This site asks a binder to cover a chemically mixed surface of strands and loops, where aromatic rings, small hydrophobic side chains and a proline lie among polar groups and an aspartate. The nonpolar parts favor burial, while any polar group taken out of water needs a new partner. The target is a peptidase inhibitor family I36 protein from Streptomyces, possibly a single domain of it, and the binder is a 63-residue minibinder. Every structure and binding effect described here is computed, not measured.

Target sequence: MLVRSLTALACGAVATLALGVSPASAAPAASCDGALVLWDNVNYNGTHICFGSWESESDLGKVSALPSGSMQDKTSSVQNLTDSAFCLFVDNNYAGDRFTVYAHTSIVDMRVPNPYWNDKISSVRPGSC

Starting binder: QEFKKFKLEELTEEQKKKFEEAKKAYEEYKKNGEYLDESLQEYIAYFADLGIDPESLIEALKQ

Structure prediction before any mutation:
Amino acid sequence: MLVRSLTALACGAVATLALGVSPASAAPAASCDGALVLWDNVNYNGTHICFGSWESESDLGKVSALPSGSMQDKTSSVQNLTDSAFCLFVDNNYAGDRFTVYAHTSIVDMRVPNPYWNDKISSVRPGSC
Amino acid sequence: QEFKKFKLEELTEEQKKKFEEAKKAYEEYKKNGEYLDESLQEYIAYFADLGIDPESLIEALKQ
């Protein structure tokens, strides 16, 4: 067959992408399917980082975001695509003001209705606050 | 990608019903110490999916 490839590219290429592109494969874990996603810009755009439904992060400044940099004090929108609620905190180490993002809900603009929350989040953990 | 301003006259009848529900949710949010609950989060998202600017929606809900 002449066309096979595009999709399952062969290349085991770093094991990166194309070939067994499914959520469960070793292909690029860059996909945030089913994750909690913190986005730098409103409306789910820009630099971002993803967490699975059991993952916590005590200091967003210490982990890399995609495509680069960190999400420390940058979050302007959130998608919770998991079956878990998450508690989002203003300070590192699960401290400070906090609020819940419920399972399968999204916050299109962290300024709305209260601008206080925009560009403030420093740590996250599963579970309601 | 770009949001548009809220305009009541552009809503369908179903969307107008959602707006009235959102108004009640906004009133509860104000009454409950302005804690953002799941219900109000969902109404804001609903209108944003229609392309309506969240800030413009909130201004309309305040009236």
């Amino acid at each position: 067959m002449l066309v096979r490839s595009l999709t399952a590219l062969a290349c085991g290429a770093v094991a990166t992408l194309a070939l067994g592109v499914s959520p469960a494969s070793a292909a690029p874990a860059a996909s945030c399917d089913g994750a909690l996603v913190l986005w730098d810009n409103v409306n789910y755009n820009g630099t971002h980082i993803c967490f699975g439904s059991w993952e916590s992060e005590s200091d967003l400044g210490k982990v890399s975001a995609l495509p680069s940099g960190s999400m420390q004090d940058k979050t302007s929108s959130v998608q919770n695509l998991t079956d878990s609620a998450f508690c989002l905190f203003v300070d590192n180490n699960y401290a400070g003001d906090r609020f819940t993002v419920y399972a399968h809900t999204s916050i299109v603009d962290m300024r709305v209705p209260n601008p206080y929350w925009n560009d403030k989040i420093s740590s996250v953990r599963p579970g309601s606050c | 990608q770009e949001f548009k301003k809220f305009k009541l006259e552009e809503l369908t009848e179903e969307q107008k019903k959602k707006f009235e529900e959102a108004k009640k949710a906004y009133e509860e949010y104000k009454k409950n110490g302005e804690y953002l609950d799941e219900s109000l989060q969902e109404y804001i998202a609903y209108f944003a999916d229609l392309g309506i600017d969240p800030e413009s929606l909130i201004e309309a809900l305040k009236q």

At the start, binder Tyr29 and Leu36 rest on target Pro113, and binder Ile58 touches both that proline and target Val112. In the binder's second helix, Glu38, Gln41 and Ala48 meet target Tyr102, Ile107 and Val108, respectively. Binder Pro54 lies against target Val108, Asp109 and Val112, while binder Phe3 reaches target Asn43. All edits are to the binder, and each step is made on the running best and compared with it.

Glu55Asn, in the third helix, makes the modelled interaction much weaker. The glutamate sits near target Asp109, so removing its charge might be expected to relieve repulsion, yet the variant has no reliable placement on the target. The contacts do not explain this, and the starting design remains the running best.

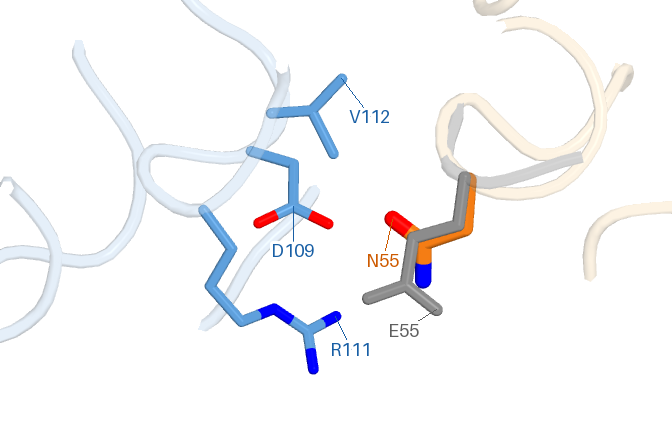
Glu55Asn overlaid on the earlier pose near target Asp109, Arg111 and Val112, with the old side chain gray, the new one orange and target residues blue. Throughout, dashed lines are the polar contacts of just the one model drawn; only those that persist from model to model count as bonds in the text.

Glu42Lys, in the second helix, is predicted to be helpful. The glutamate only grazes target Thr105, whereas the lysine settles against it, and neighboring binder Gln41 gains contact with target Tyr102. Lysine's longer hydrocarbon stem may offer the threonine a better packing surface. The edit is carried forward.

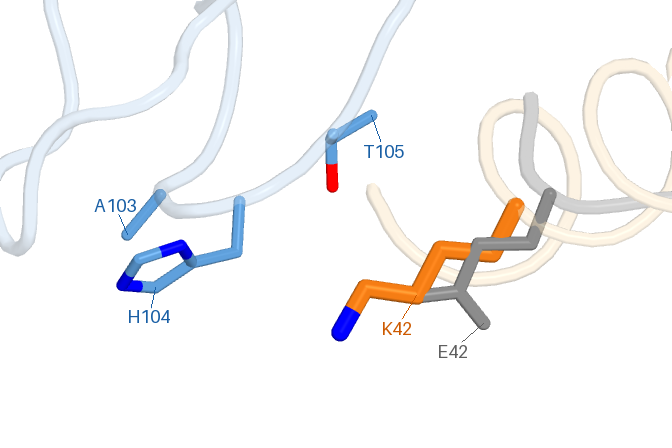
Glu42Lys beside target Ala103, His104 and Thr105.

With Leu36Val + Ala48Ile, the modelled interaction weakens sharply. Binder Leu36 had reached from its loop to target Pro113, and binder Ala48 had met target Val108, but the variant cannot be positioned with confidence. Valine may fall short of the proline, or isoleucine may crowd its partner. The two effects cannot be separated, and neither edit is kept.

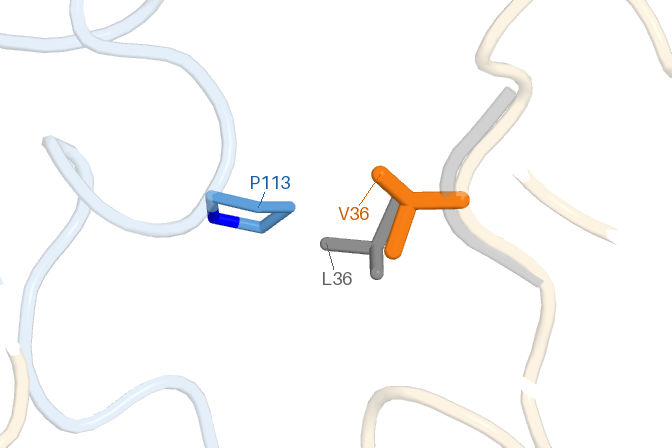
Leu36Val overlaid on the earlier pose at target Pro113.

Gln41Glu is predicted to be very harmful. In the running best, this second-helix glutamine hydrogen-bonds to the backbone of target Thr100 and nestles among target Tyr102, Thr105 and Ile107. With glutamate, no dependable complex emerges. The shape is almost the same, so the likely trouble is losing the amide's hydrogen-bond donor or partly burying a charge. Glutamine stays.

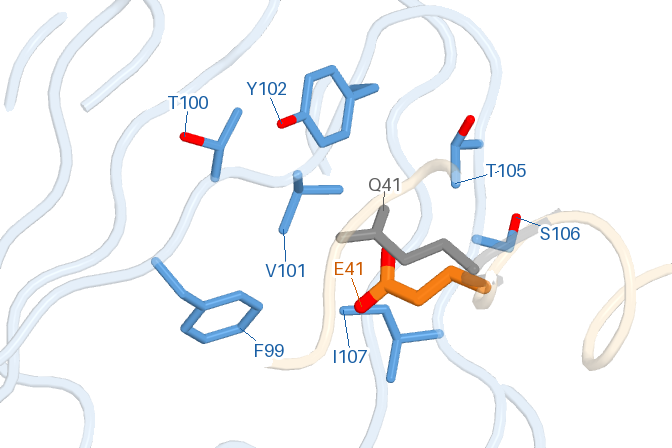
Gln41Glu superimposed on the earlier pose among target Thr100, Tyr102, Thr105 and Ile107.

Tyr29Asn + Gln41Asp leaves the modelled interaction far weaker. One edit removes the first-helix ring that covers target Pro113, and the other puts a shorter, charged group where glutamine reached the backbone of target Thr100. The bound arrangement becomes uncertain. Either change could account for that, and both are dropped.

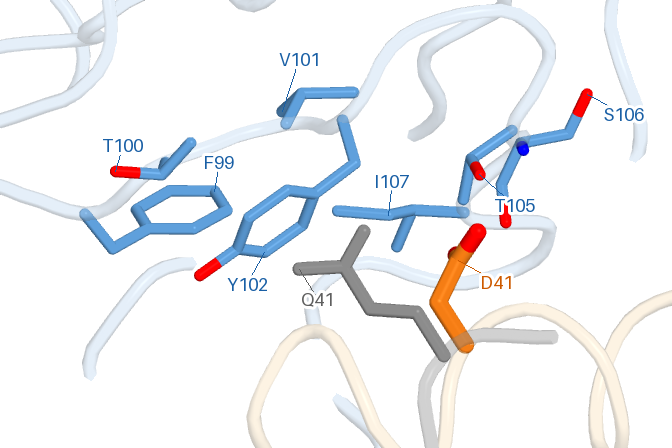
Gln41Asp overlaid on the earlier pose near target Thr100, Tyr102, Thr105 and Ile107.

For Phe3Met + Pro54Lys, the prediction is substantial harm. Binder Phe3, in the N-terminal loop, had touched target Asn43 and Val108, and binder Pro54, in the third helix, had fitted against target Val108 and Val112. The variant finds no convincing position. Trading two rings for flexible chains, one of them charged, may spoil the fit around these valines. The running best is unchanged.

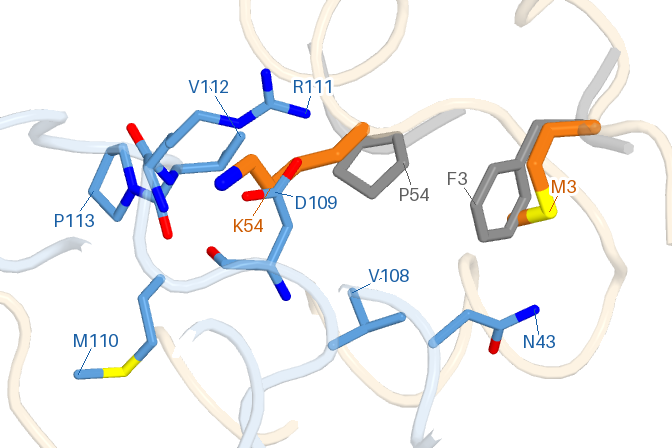
Phe3Met + Pro54Lys laid onto the earlier pose with target Asn43, Val108, Asp109 and Val112.

Ala48Val + Pro54Ile greatly weakens the modelled interaction. Both original residues touch target Val108, and the proline also meets target Val112, but the variant's placement is too uncertain to assign contacts. Although both replacements are hydrophobic, together they may overfill the space, or the third helix may need proline's backbone constraint. The pair is set aside.

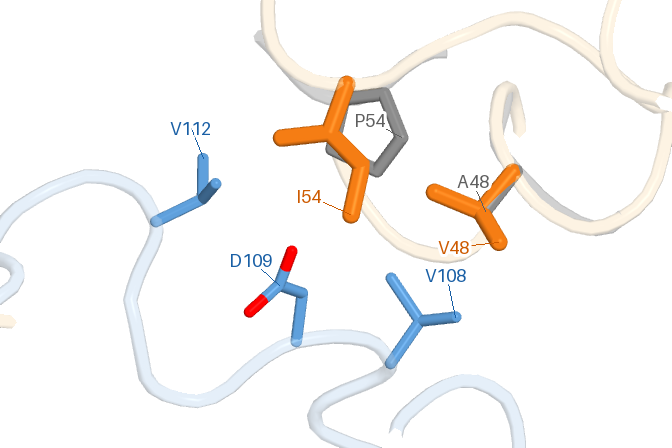
Ala48Val + Pro54Ile overlaid on the earlier pose beside target Val108, Asp109 and Val112.

After Tyr35His, in the loop before the second helix, the modelled interaction gets stronger. Tyrosine only brushes target Thr100 and Tyr102, and histidine holds no lasting contact, so no new bond explains the gain. Elsewhere, binder Glu55 no longer sits close to the like charge of target Asp109, which may reflect a small shift in how the binder sits. Histidine joins the running best.

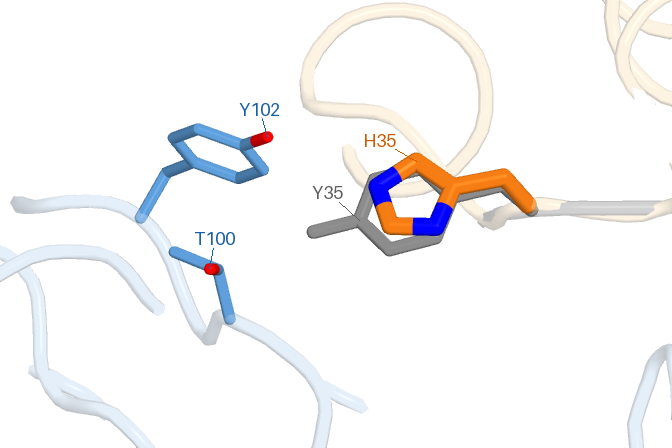
Tyr35His with target Thr100 and Tyr102.

Glu21Lys + Ala48Val is predicted to help, and both edits are kept. Binder position 21, in the first helix, has no persistent target contact before or after, while position 48 stays against target Val108. Valine may fill that hydrophobic contact better, though the charge reversal could also contribute. Its acceptance here suggests that the earlier loss with Ala48Val + Pro54Ile arose from replacing the proline or from the combination. The gain comes even though binder Glu55 is again near target Asp109.

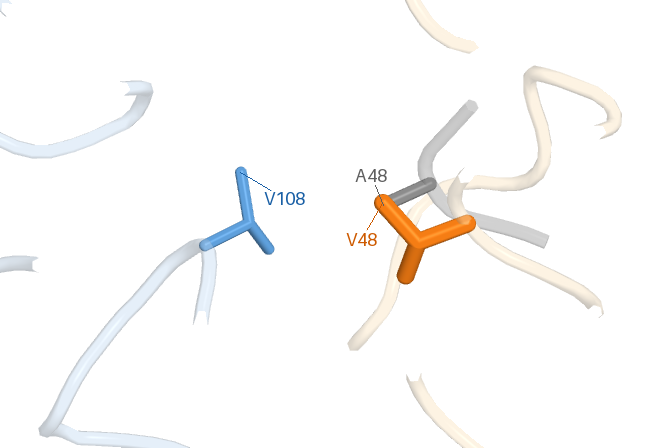
Ala48Val next to target Val108.

Ala45His, in the second helix, brings a large predicted weakening. The alanine makes only glancing contact with target Ser106. Histidine finds no steady partner, and binder Lys42 loses its contact with target Thr105. The ring may be too bulky to let this part of the helix lie close to the target, so a residue with little contact can still be constrained in size. Alanine is retained.

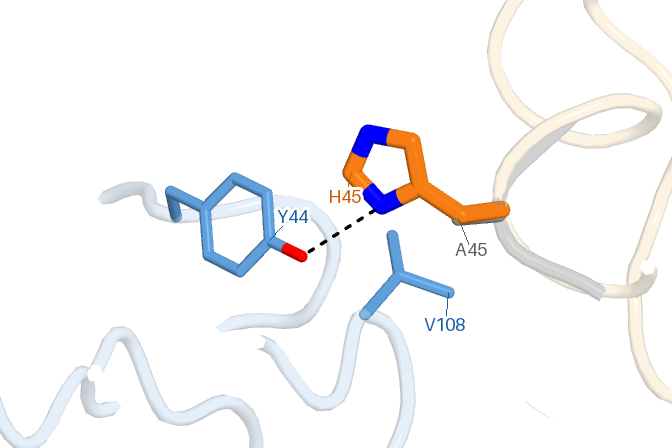
Ala45His near target Tyr44 and Val108, with the old binder laid onto the new pose.

Glu2Lys + Glu34Asp is predicted to be harmless, with no real gain. Binder position 2 makes no regular target contact with either charge, and either acid at position 34 just skims target Asn114. Binder Gln41 picks up packing against target Tyr102 without changing the outcome. Both edited loop side chains appear peripheral, and the running best stays as it is.

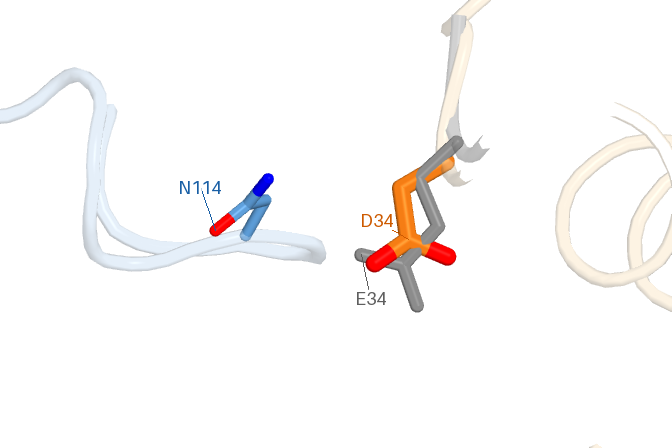
Glu34Asp beside target Asn114.

With Asp37Glu + Val48Ile, the modelled interaction becomes much weaker. The loop aspartate had scarcely reached target Tyr102, while the valine sat against target Val108, and the variant has no trustworthy bound structure. Isoleucine at binder position 48 has now appeared in two large losses, which suggests that its extra carbon fits poorly, but each time another edit accompanies it. Neither change is adopted.

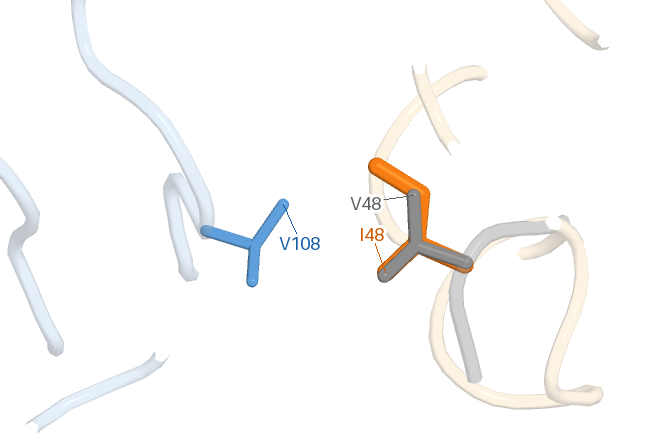
Val48Ile next to target Val108.

Leu36Pro + Ser39Ala strengthens the modelled interaction. Proline keeps the leucine's contacts with target Phe99 and Pro113, and binder position 39 has no steady contact in either form. The gains are in the adjoining loop residues: binder Glu34 forms a backbone hydrogen bond to target Trp117, and binder His35 now meets target Phe99 and hydrogen-bonds to the backbone of target Thr100. In exchange, binder Gln41 leaves target Ile107 and binder Ile44 leaves target Pro113. Proline may hold the loop in a shape that suits the target strand, and alanine may stabilize the second helix. Their shares are unknown, and both go forward.

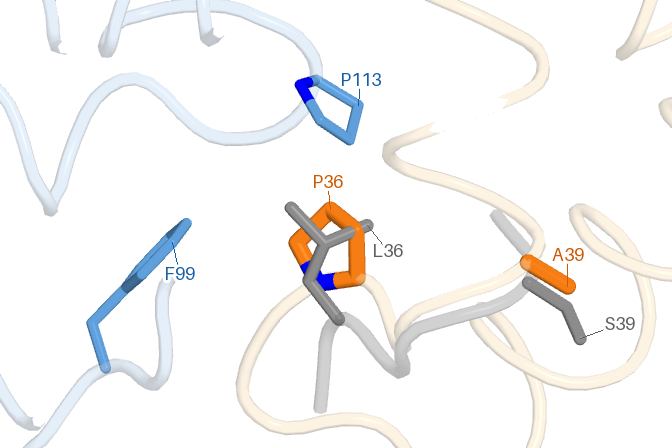
Leu36Pro + Ser39Ala with target Phe99 and Pro113.

Tyr29Met is predicted to do considerable harm. The tyrosine lies on target Pro113, and with methionine the binder has no well-defined position. Aromatic faces often stack favorably on proline rings, so a flexible hydrophobic chain is probably an inadequate substitute. The tyrosine remains.

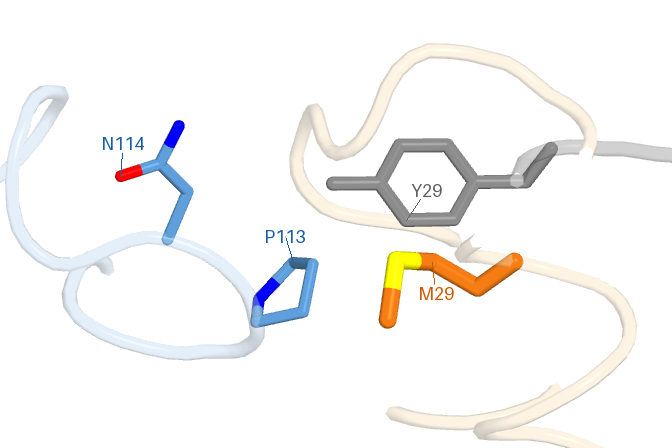
Tyr29Met near target Pro113 and Asn114.

Val48Tyr weakens the modelled interaction by a wide margin. Tyrosine keeps the contact with target Val108 and extends to target Asn43, while binder Gln41 and Ile44 gain contacts with target Ile107 and Val112, respectively. However, that glutamine loses its hydrogen bonds to the backbone of target Thr100 and Tyr102, along with its packing against the latter. The large ring seems to shift the second helix, exchanging well-aligned polar bonds for less useful packing. Valine is kept.

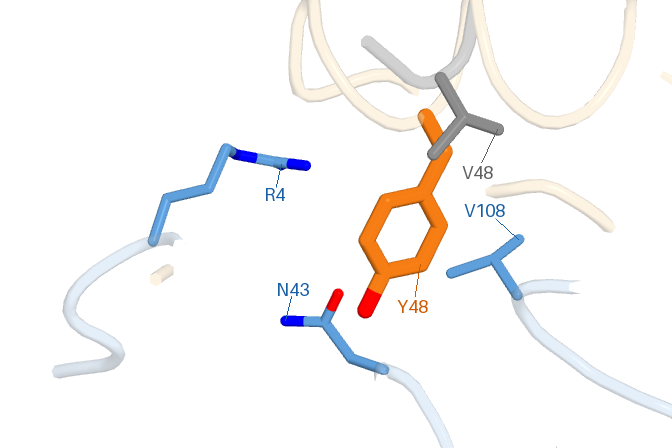
Val48Tyr among target Arg4, Asn43 and Val108.

For Tyr29Arg, the predicted effect is strongly harmful. The aromatic cover over target Pro113 is removed, and no reliable complex results. Arginine has a flat end group, but it is charged and sits on a flexible stem. Together with the methionine result, this points to a preference for the ring, which the running best retains.

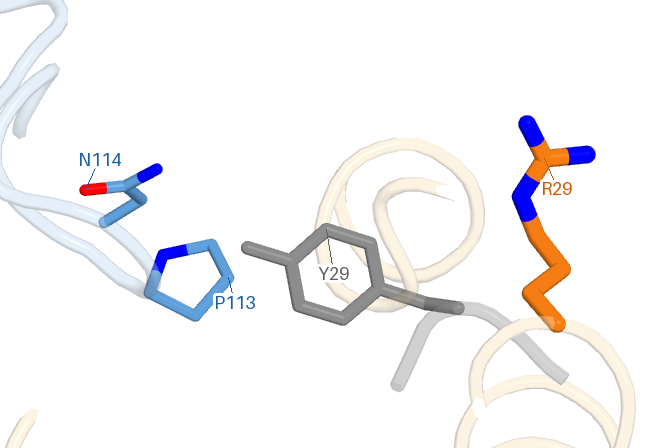
Tyr29Arg overlaid on the earlier pose near target Pro113 and Asn114.

Gln41Asn + Ile58Ser makes the modelled interaction far weaker and leaves the binder's position unresolved. Asparagine preserves the amide but may be too short to reach the backbone of target Thr100 and Tyr102. Serine removes most of a third-helix hydrophobic side chain that covered target Val112 and Pro113. Either could be responsible, and neither is carried forward.

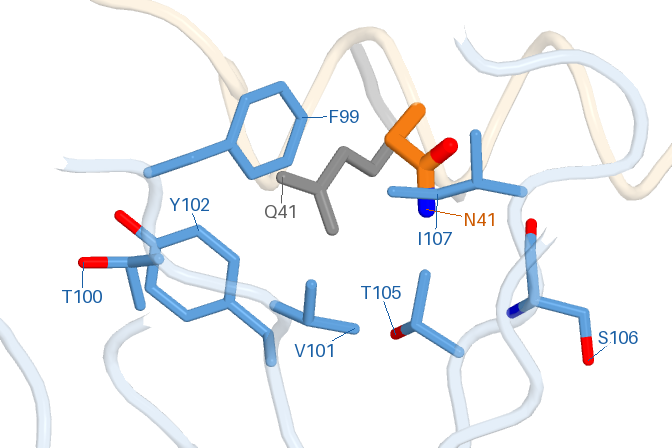
Gln41Asn superimposed on the earlier pose among target Thr100, Tyr102 and Thr105.

The best design overall carries Glu21Lys + Tyr35His + Leu36Pro + Ser39Ala + Glu42Lys + Ala48Val. Its modelled interaction is much stronger than that of the starting binder, and its interface is predicted with confidence.

Final binder: QEFKKFKLEELTEEQKKKFEKAKKAYEEYKKNGEHPDEALQKYIAYFVDLGIDPESLIEALKQ

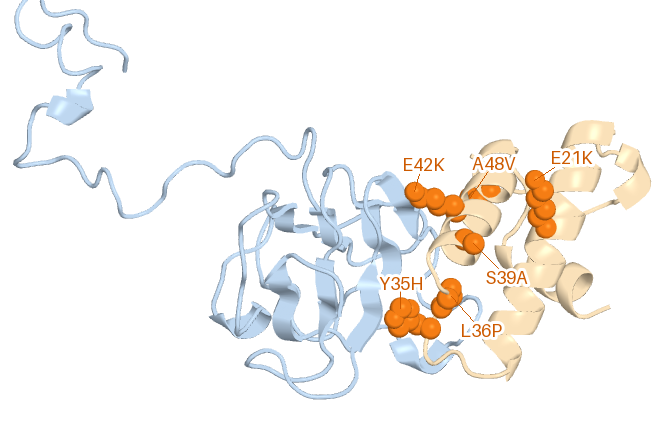
The whole final complex, with the target pale blue, the binder pale orange and side chains that differ from the start shown as orange spheres.

The predictions favor a binder that hydrogen-bonds to the target backbone at Thr100 and Tyr102 while fitting closely over target Val108, Val112 and Pro113. On the polar side, they favor a neutral amide with glutamine's reach at binder position 41, with Lys42 beside it against target Thr105. The preferred binder loop has His35 and Pro36 on target Phe99, a hydrogen bond from the histidine to the backbone of target Thr100, and a backbone hydrogen bond from binder Glu34 to target Trp117.

On the nonpolar side, the favored arrangement has an aromatic ring at binder position 29 over target Pro113 and a compact residue such as valine at position 48 against target Val108. Binder Phe3, Pro54 and Ile58 are worth keeping, although the evidence for each comes only from paired edits. Binder Lys21 and Ala39 likewise arrive in pairs, and their individual value is unknown.

The predictions argue against an acid at binder position 41, a flexible chain at 29, and bulky rings at 45 or 48, especially where added packing costs hydrogen bonds to the target backbone. They also favor Glu55 over asparagine in the binder despite the nearby target Asp109, so an apparent charge conflict is not enough reason to expect a gain from removing it.